# Lab notebook: a nanobody against a *Streptomyces* deazaflavin-dependent oxidoreductase

Target, a nitroreductase family deazaflavin-dependent oxidoreductase: MPGRQAAPVGVHRQLPAPYPLLTSTGARSGLPRRTPLACVPEEGGGRLLIGSDFGRPDHPAWTRNLLAHPDATINRQVRDIPVTARLLTGAERATAWQTALAFWPPYAVYQSRVEREIRLFRLTRREPEAREP
Starting nanobody: QVQLQESGGGLVQAGDSLRLSCAASGRSISEYTMGWFRQAPGKEREFVAASGKKTLYADSVKGRFTISRNNAKNTVYLQMNSLKPEDTAVYYCVALGDDDYDSGGYGEFRFYWGQGTQVTVSS

A model of the two together, with the target as the first chain:
């Protein structure tokens, strides 16, 4: 019985609610954009976002949004958590990619499908801005 | 809907070679990114190899395993050389296509899995 072949958390078609919801700032518009997606956990409490977009050929728009506007919000059911997203490159990305593959091995098939290098972002929690308008 | 059937598994000795086949029906494999995964007893399924716009291998099999395909026979292969006891697993063929890309608003690529073939490597 192939029982555990179902896609993990983060596959859009089969997302159970509530899924983590990224609110990014539109790269051109400046307007908030909401994208349901999984966060891959890291050792030490960090979180990764994986720009696989199911192996579609173009980078997902939210990755361009985060490159232009790294401050964002992640909602994990109860409240919005302010974060800063940093694109990972080089050896740091290579290590994070192995973490993502251990979490959900089919990311490698998405990477094999596309010419683009799937973007990986590391999220760092920001302190809440109590006085910000 | 593509359907996949693996074959070629068996019991071999460490150091031997083995070639797995994955025969596809229903659709041409030329429309898919094809791959191989494996699951050892008591472990989660892990990535082995994929053949799409880029060919990728898990670090543990690089240099020993080769994925290939014959589109005319609609078949994907995994050539496994220098087999080790750690390669013991059920091997699954997978296809990733774009069958219902526009349905449901946010289109989905689907994974289609074979039923698996057992490879046992004894020392």
């Amino acid at each position: 019985m192939p029982g555990r072949q179902a896609a993990p958390v983060g596959v859009h078609r089969q997302l159970p609610a509530p899924y983590p919801l990224l609110t990014s700032t539109g790269a051109r518009s400046g307007l908030p954009r909401r994208t349901p997606l999984a966060c891959v956990p890291e050792e030490g409490g960090g979180r990764l976002l994986i720009g696989s977009d199911f192996g579609r050929p173009d980078h997902p728009a939210w990755t361009r949004n985060l490159l232009a506007h790294p401050d964002a919000t992640i909602n994990r059911q109860v409240r919005d958590i302010p974060v800063t997203a940093r694109l990972l490159t080089g050896a740091e990305r290579a290590t994070a990619w192995q973490t993502a593959l251990a979490f959900w091995p089919p990311y490698a098939v998405y990477q094999s499908r596309v010419e683009r290098e799937i973007r990986l972002f590391r999220l760092t929690r920001r302190e809440p801005e109590a006085r910000e308008p | 809907q593509v359907q996949l059937q693996e074959s070629g598994g068996g019991l071999v000795q460490a150091g031997d070679s083995l070639r797995l086949s994955c025969a596809a029906s229903g659709r041409s494999i030329s429309e898919y990114t094809m791959g191989w995964f494996r699951q050892a007893p008591g472990k989660e399924r892990e990535f082995v190899a994929a053949s799409g716009k880029k060919t990728l291998y898990a670090d543990s099999v690089k240099g020993r395993f080769t994925i290939s395909r014959n589109n005319a026979k609609n078949t994907v292969y995994l050539q496994m050389n220098s087999l080790k006891p750690e390669d013991t697993a059920v091997y699954y063929c997978v296809a990733l296509g774009d069958d219902d890309y526009d349905s449901g608003g946010y289109g989905e690529f689907r994974f289609y899995w074979g039923q698996g073939t057992q490879v046992t490597v004894s020392s």

Residues were numbered sequentially along each chain, not by an antibody scheme. Structures and effects alike were computed, the effects by comparing a prediction model's scores for each interface; nothing here was measured.

## The site

The modeled site centered on a target helix running from P105 to R113. P106, V109 and Y110 gave it a greasy face, S112 offered hydrogen bonds, and R113 carried positive charge. Beside it lay the loop residues F54 and R56, the V11 stretch, and the tail from V114 to R116, which includes the acid E115. In the starting design, binder F111 (CDR3) packed on the greasy face, binder K53 and K54 (CDR2) ran along S112 to E115, and the outer part of CDR3 lay over F54 and R56.

## CDR2 edge and CDR3 tip

The first mutant combined L56V in CDR2 with F109D in CDR3. L56 had packed on target Q111 and S112, and F109 on target F54. For the L56V, F109D variant, predicted affinity for the target relative to the starting design fell sharply, so the start remained the running best. The model found no dependable placement for either new side chain. An acid is a poor replacement for an aromatic ring against F54, which may explain part of the loss, though L56V was not tested apart from it.

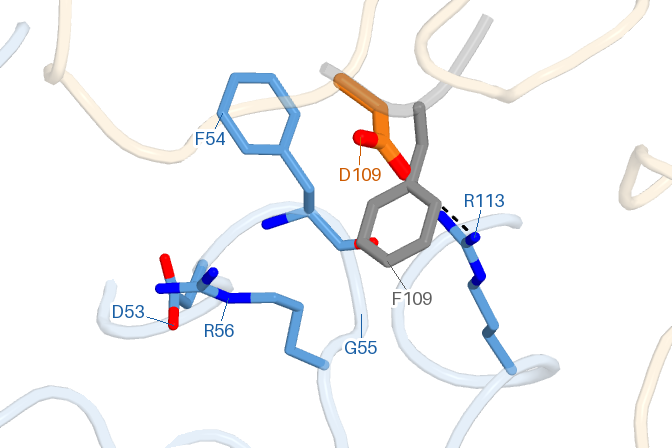
Binder mutation F109D near target F54 and R56, with the old side chain in gray, the new one in orange and target residues in blue. The close-ups each come from a single predicted structure, whose polar contacts are dashed; the text follows the consensus of the predictions, so the two can differ.

The next mutant joined G52H, Y101E and E108H. The backbone of G52 had hydrogen-bonded S112, Y101 had packed on R56, and E108 had only grazed R13 and R56. Logged G52H, Y101E, E108H. Predicted affinity for the target: much worsened, with the running best unchanged. No reliable docked arrangement emerged. Histidine is far bulkier than glycine and may have crowded position 52, but the three mutations cannot be separated.

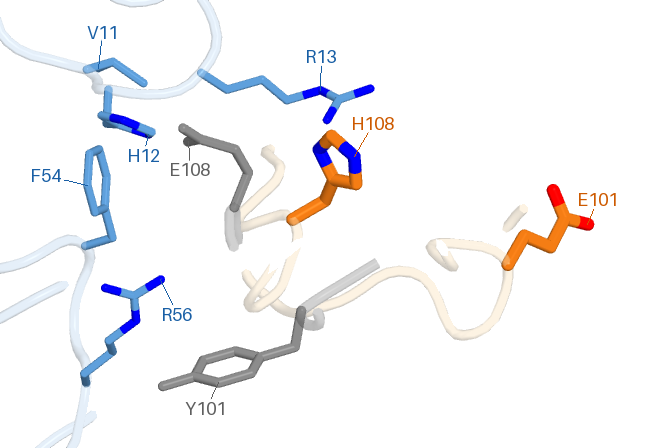
Binder mutations E108H and Y101E near target R13, F54 and R56, with the variant laid onto the earlier design's pose.

Positions 56 and 109 were then revisited with L56I and F109P, starting from the same contacts with Q111, S112 and F54. Predicted binding of this binder to the target, given L56I and F109P, rose, and the mutant became the running best. I56 still met Q111 and S112, and P109 still met F54. Binder E108 now packed on F54 too, while F111 let go of W104. Contacts this similar do not really explain the gain; proline's rigidity may have steadied the loop.

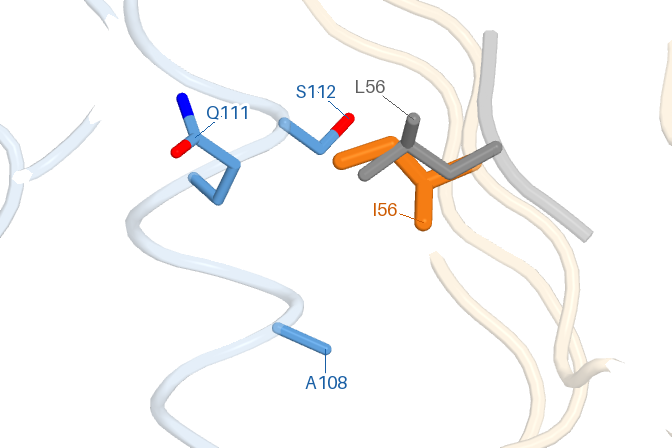
Binder mutation L56I beside target A108, Q111 and S112.

## CDR1 and the base of CDR3

T33I and G97L came next. T33, in CDR1, had packed on V109, S112 and R113; G97, at the base of CDR3, had made only marginal contact with R113. What was modeled in this case was T33I with G97L, and it appeared to impair binding to the target severely. The running best stood. The interface was no longer placed with any confidence. Both new side chains are larger and greasier, so crowding is a plausible cause, with the blame unassigned.

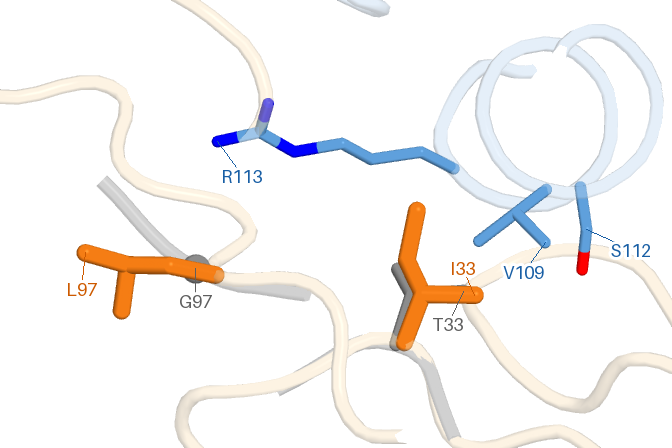
Binder mutations T33I and G97L near target V109, S112 and R113, with the variant laid onto the earlier design's pose.

## Outer CDR3

D100Y and E108V changed two acids in CDR3. D100 had no steady target contact, and E108 packed on F54. For the D100Y, E108V variant, predicted affinity for the target relative to the running best rose, and this mutant was carried forward. Y100 made slight contact with R113, and V108 kept the packing on F54. Valine, being uncharged and greasy, probably suits F54 better than glutamate does, although D100Y may have contributed as well.

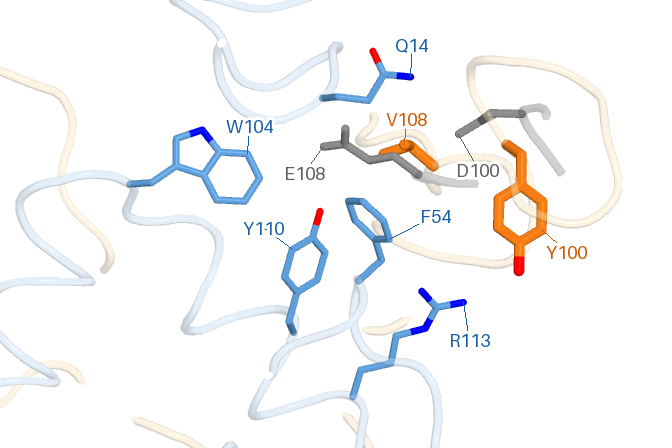
Binder mutations E108V and D100Y near target F54, Y110 and R113.

## F111 and the greasy helix face

G107M was paired with F111L. The backbone of G107 had hydrogen-bonded R56, and F111 had packed on V11, P106, V109 and Y110. Logged G107M, F111L. Predicted affinity for the target: much worsened, so the running best held. M107 had no steady contact and L111 kept only P106. The pose shifted, with binder F47 and I56 picking up new neighbors that did not make up the loss. Leucine lacks phenylalanine's flat ring and probably covered the patch less well.

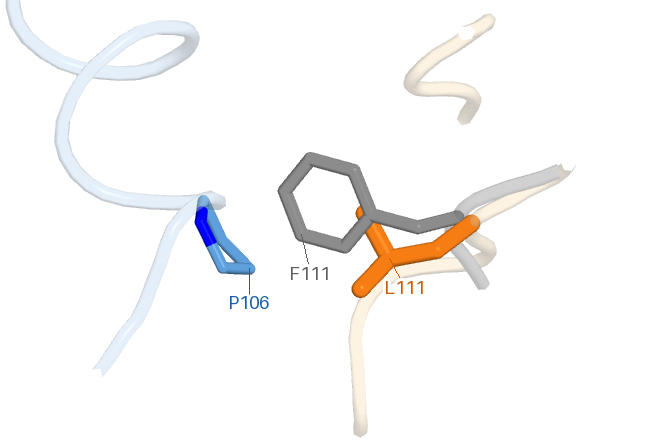
Binder mutation F111L near target P106, with the old binder laid onto the new pose.

Next came G97A, Y106R and F111R. G97's backbone now hydrogen-bonded R113, Y106 lightly touched R56, and F111 sat on its usual four residues. Predicted binding of this binder to the target, given G97A, Y106R and F111R, dropped steeply, and the running best was kept. The model could not settle the complex. A charged arginine is a poor fit for the greasy surface under F111, a likely contributor among three mutations.

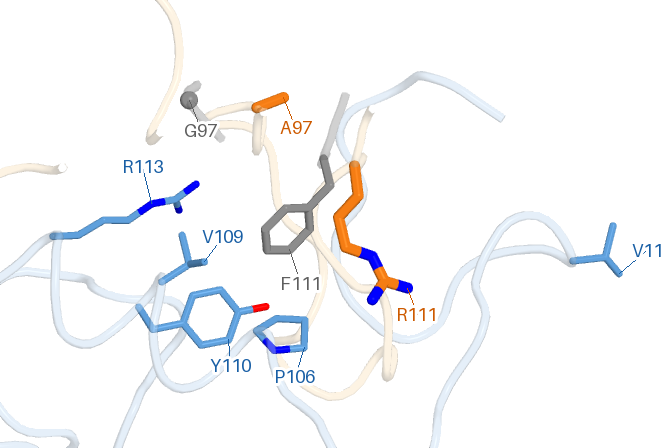
Binder mutations F111R and G97A near target V11, P106, V109, Y110 and R113.

F111W was tried with K53R. K53 had paired backbone to backbone with S112 and packed on R113, V114 and E115; F111 was placed as before. What was modeled in this case was K53R with F111W, and it appeared to impair binding to the target. The running best did not change. R53 kept the backbone pairing but lost E115, while W111 touched the same four residues as phenylalanine had. The contacts explain little of the drop; tryptophan's greater size may have strained the fit.

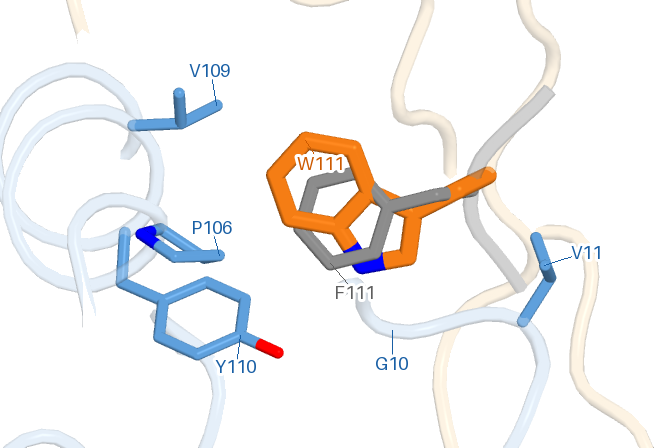
Binder mutation F111W near target V11, P106, V109 and Y110.

Another mutant carried D98W, V108S and F111L. D98 had formed a salt bridge with R113, V108 had packed on F54, and F111 had covered the greasy patch. For the D98W, V108S, F111L variant, predicted affinity for the target relative to the running best fell, and the mutant was set aside. W98 packed on G55 and R113, S108 had no steady contact, and L111 again held only P106. Losing the charge pairing with R113 probably hurt, alongside the thinner greasy contacts.

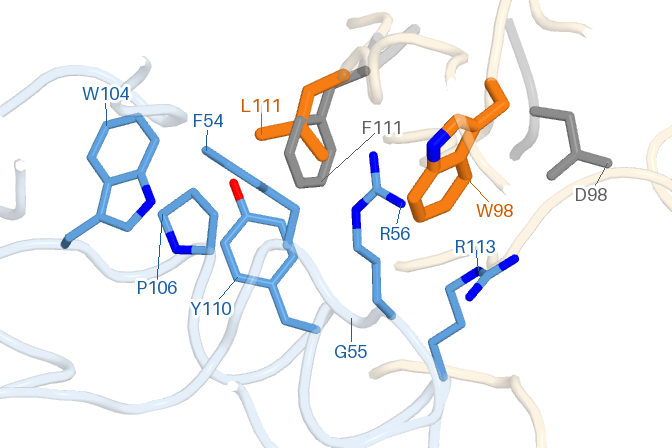
Binder mutations F111L and D98W near target G55, P106 and R113.

## CDR1 and the CDR2 strand

T33V, S51Y and Y101F were combined. T33 had packed on V109 and S112, S51 had grazed S112, and Y101 had no steady contact. Logged T33V, S51Y, Y101F. Predicted affinity for the target: maintained, and the running best was left in place. V33 kept its neighbors and added R113, while Y51 and F101 behaved like the residues they replaced. Valine is close to threonine in size, which may be why position 33 accepted it.

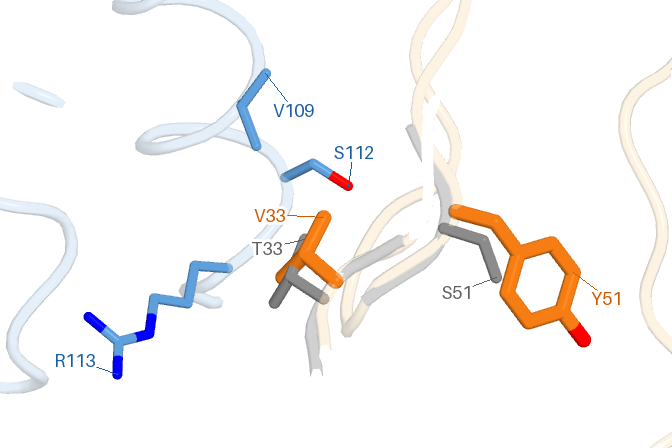
Binder mutations T33V and S51Y near target V109, S112 and R113.

G52M and K54R followed. The backbones of both residues had hydrogen-bonded S112, and K54's side chain had hydrogen-bonded the backbone of E115. Predicted binding of this binder to the target, given G52M and K54R, dropped heavily, and the running best remained. No trustworthy pose was returned. Arginine preserves lysine's charge, so methionine's bulk at 52 is perhaps the likelier problem, but the pair was not split.

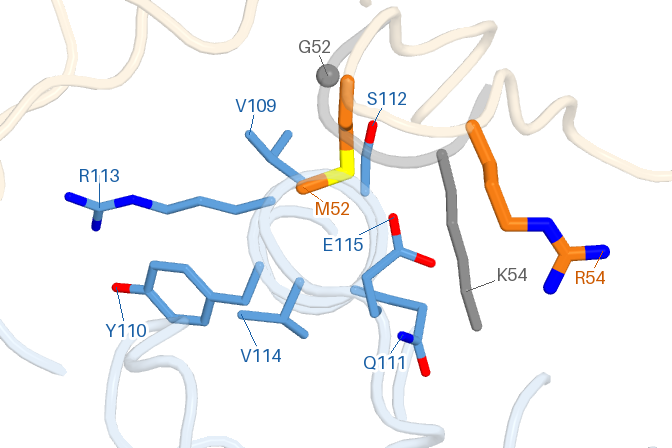
Binder mutations K54R and G52M near target S112, R113, V114 and E115, with the variant laid onto the earlier design's pose.

## F111 again, with CDR2 partners

I56V was joined to F111D. I56 had packed on Q111 and S112, and F111 on V11, P106, V109 and Y110. What was modeled in this case was I56V with F111D, and it appeared to impair binding to the target badly, leaving the running best as it was. Neither residue could be placed reliably. Burying aspartate's charge against a greasy patch is the probable main cost, since valine differs little from isoleucine.

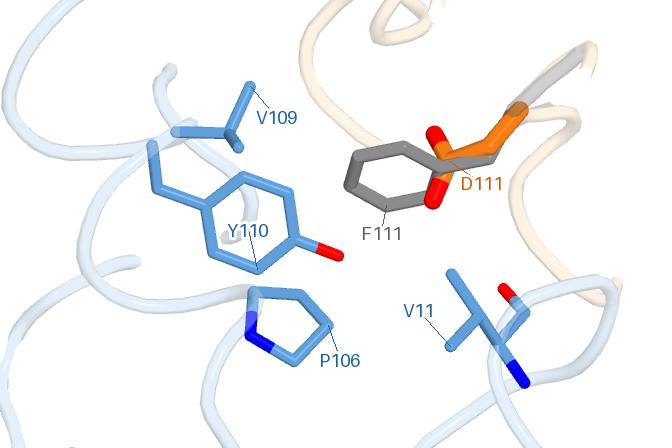
Binder mutation F111D near target V11, P106, V109 and Y110, with the variant laid onto the earlier design's pose.

D59N and F111Q were next. D59 had barely reached Q98; F111 was in its usual place. For the D59N, F111Q variant, predicted affinity for the target relative to the running best fell, so nothing was carried forward. N59 still only brushed Q98, Q111 met P105 and P106 but not V109 or Y110, and the pose shifted. Glutamine is polar and has no ring, which probably suits this surface poorly.

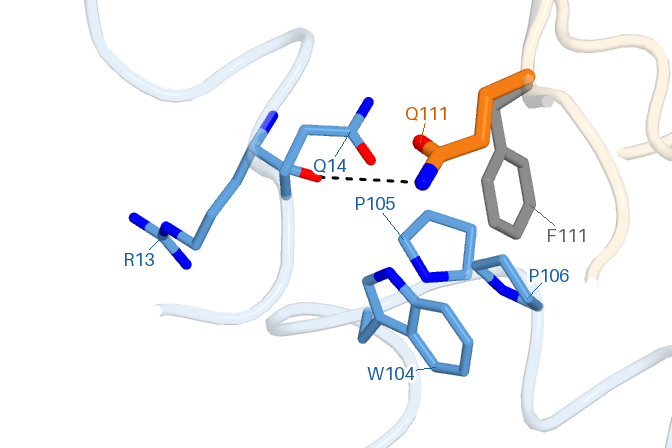
Binder mutation F111Q near target P105 and P106, with the old binder laid onto the new pose.

## CDR3 over F54 and R56

I56E, Y106K and G107N were made together. I56 had packed on Q111 and S112, Y106 had touched R56 only lightly, and G107's backbone had hydrogen-bonded R56. Logged I56E, Y106K, G107N. Predicted affinity for the target: improved, and this mutant became the running best. E56 and N107 kept the earlier contacts. K106 packed on Y19 and F54, and its side chain hydrogen-bonded the backbone of P36; binder D59 also gained a hydrogen bond to Q98. Lysine's long, polar-tipped chain may account for some of the gain.

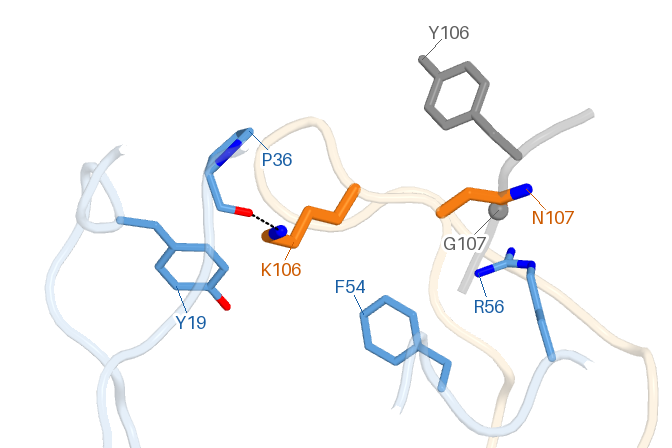
Binder mutations Y106K and G107N near target Y19, P36, F54 and R56, with the old binder laid onto the new pose.

Y100F and N107Q were then tested. Y100 had packed on R56 and hydrogen-bonded R113, and N107's backbone had hydrogen-bonded R56. Predicted binding of this binder to the target, given Y100F and N107Q, stayed level, and the running best was retained. The pose shifted: F100 packed on V9, Q107 had no steady contact, and binder P109 and R110 also reached V9. These new contacts may have offset the lost hydrogen bonds.

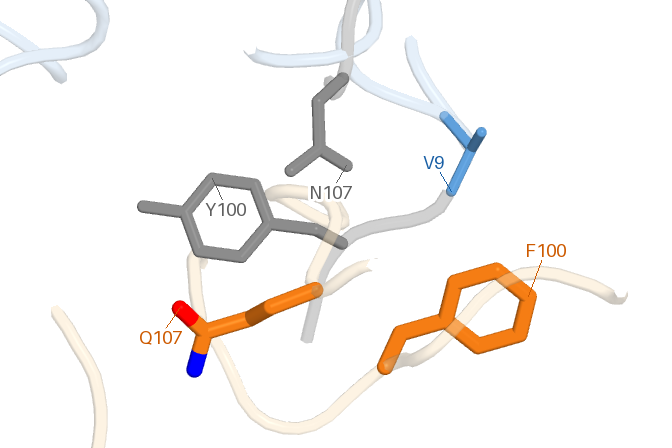
Binder mutations Y100F and N107Q near target V9, with the old binder laid onto the new pose.

## CDR2 strand and CDR3 tip

A50N was paired with K53R. A50 had lightly touched V109 and S112, and K53 had paired with S112 while packing on R113, V114 and E115. What was modeled in this case was A50N with K53R, and it appeared to impair binding to the target severely. The running best stood. The docked arrangement was lost. Asparagine is larger and more polar than alanine, a possible reason, though K53R was present too.

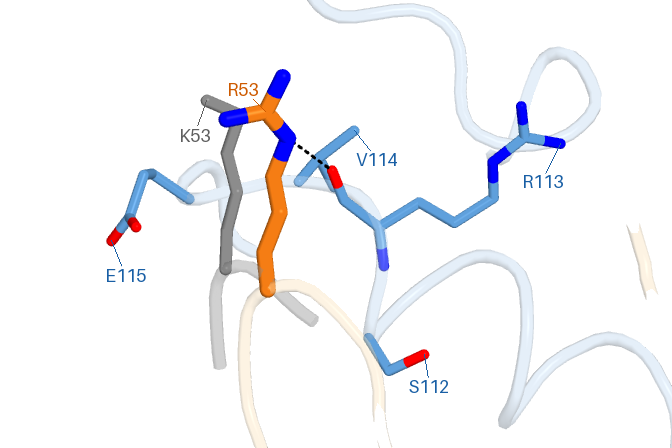
Binder mutation K53R near target S112, R113, V114 and E115.

Y100M and K106N changed two CDR3 contacts. Y100 had packed on R56 and hydrogen-bonded R113; K106 had packed on Y19 and F54 and hydrogen-bonded the backbone of P36. For the Y100M, K106N variant, predicted affinity for the target relative to the running best fell, and the running best was kept. Neither new residue held a steady contact, the pose shifted, and D59 lost Q98. Asparagine is shorter than lysine and may simply not reach.

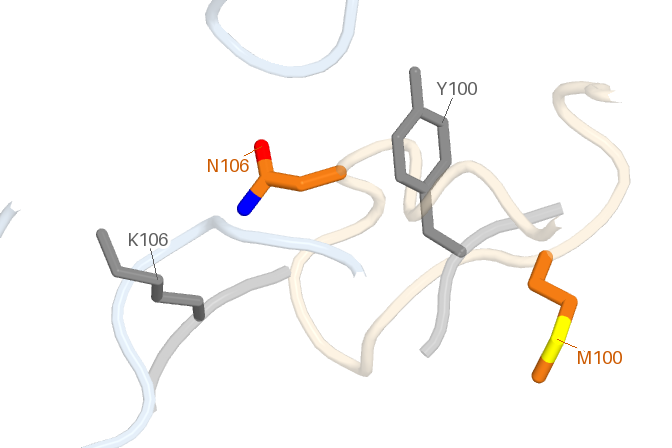
Binder mutations K106N and Y100M, with the old binder laid onto the new pose and no target residue close enough to be drawn.

## The final design

The overall best was the I56E, Y106K, G107N mutant, which also carried F109P, D100Y and E108V. It was predicted to bind far better than the starting design.

Final nanobody: QVQLQESGGGLVQAGDSLRLSCAASGRSISEYTMGWFRQAPGKEREFVAASGKKTEYADSVKGRFTISRNNAKNTVYLQMNSLKPEDTAVYYCVALGDDYYDSGGKNVPRFYWGQGTQVTVSS

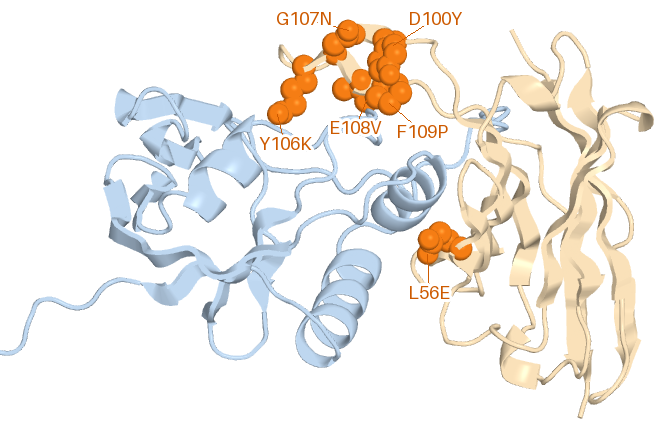
The whole final complex, with the target in pale blue, the binder in pale orange and the side chains that differ from the start as orange spheres.

## What this target wants from a binder

The predictions favor a large aromatic at binder position 111, over P106, V109 and Y110. Leucine, tryptophan, glutamine, aspartate and arginine all appeared there in mutants that lost ground, always with partners, so phenylalanine is the safest choice rather than a proven optimum.

Along S112, they favor keeping G52 small and K53 and K54 as lysines. Both bulky replacements of G52 came with heavy losses, and neither lysine was changed in a mutant that held its ground, but no case was isolated. Position 56 looks tolerant: isoleucine and glutamate both appeared in improved mutants.

Around R113, the predictions favor an acid at 98, glycine at 97, and threonine or valine at 33. An aromatic at 100 also looks suitable, since phenylalanine held level where methionine accompanied a loss.

Over F54, they favor valine at 108 and proline at 109, with lysine at 106 reaching Y19 and P36. What to avoid is charge or lost ring area at 111, bulk at 52 and 97, and an acid at 109, while remembering that most of these lessons come from mutations made together.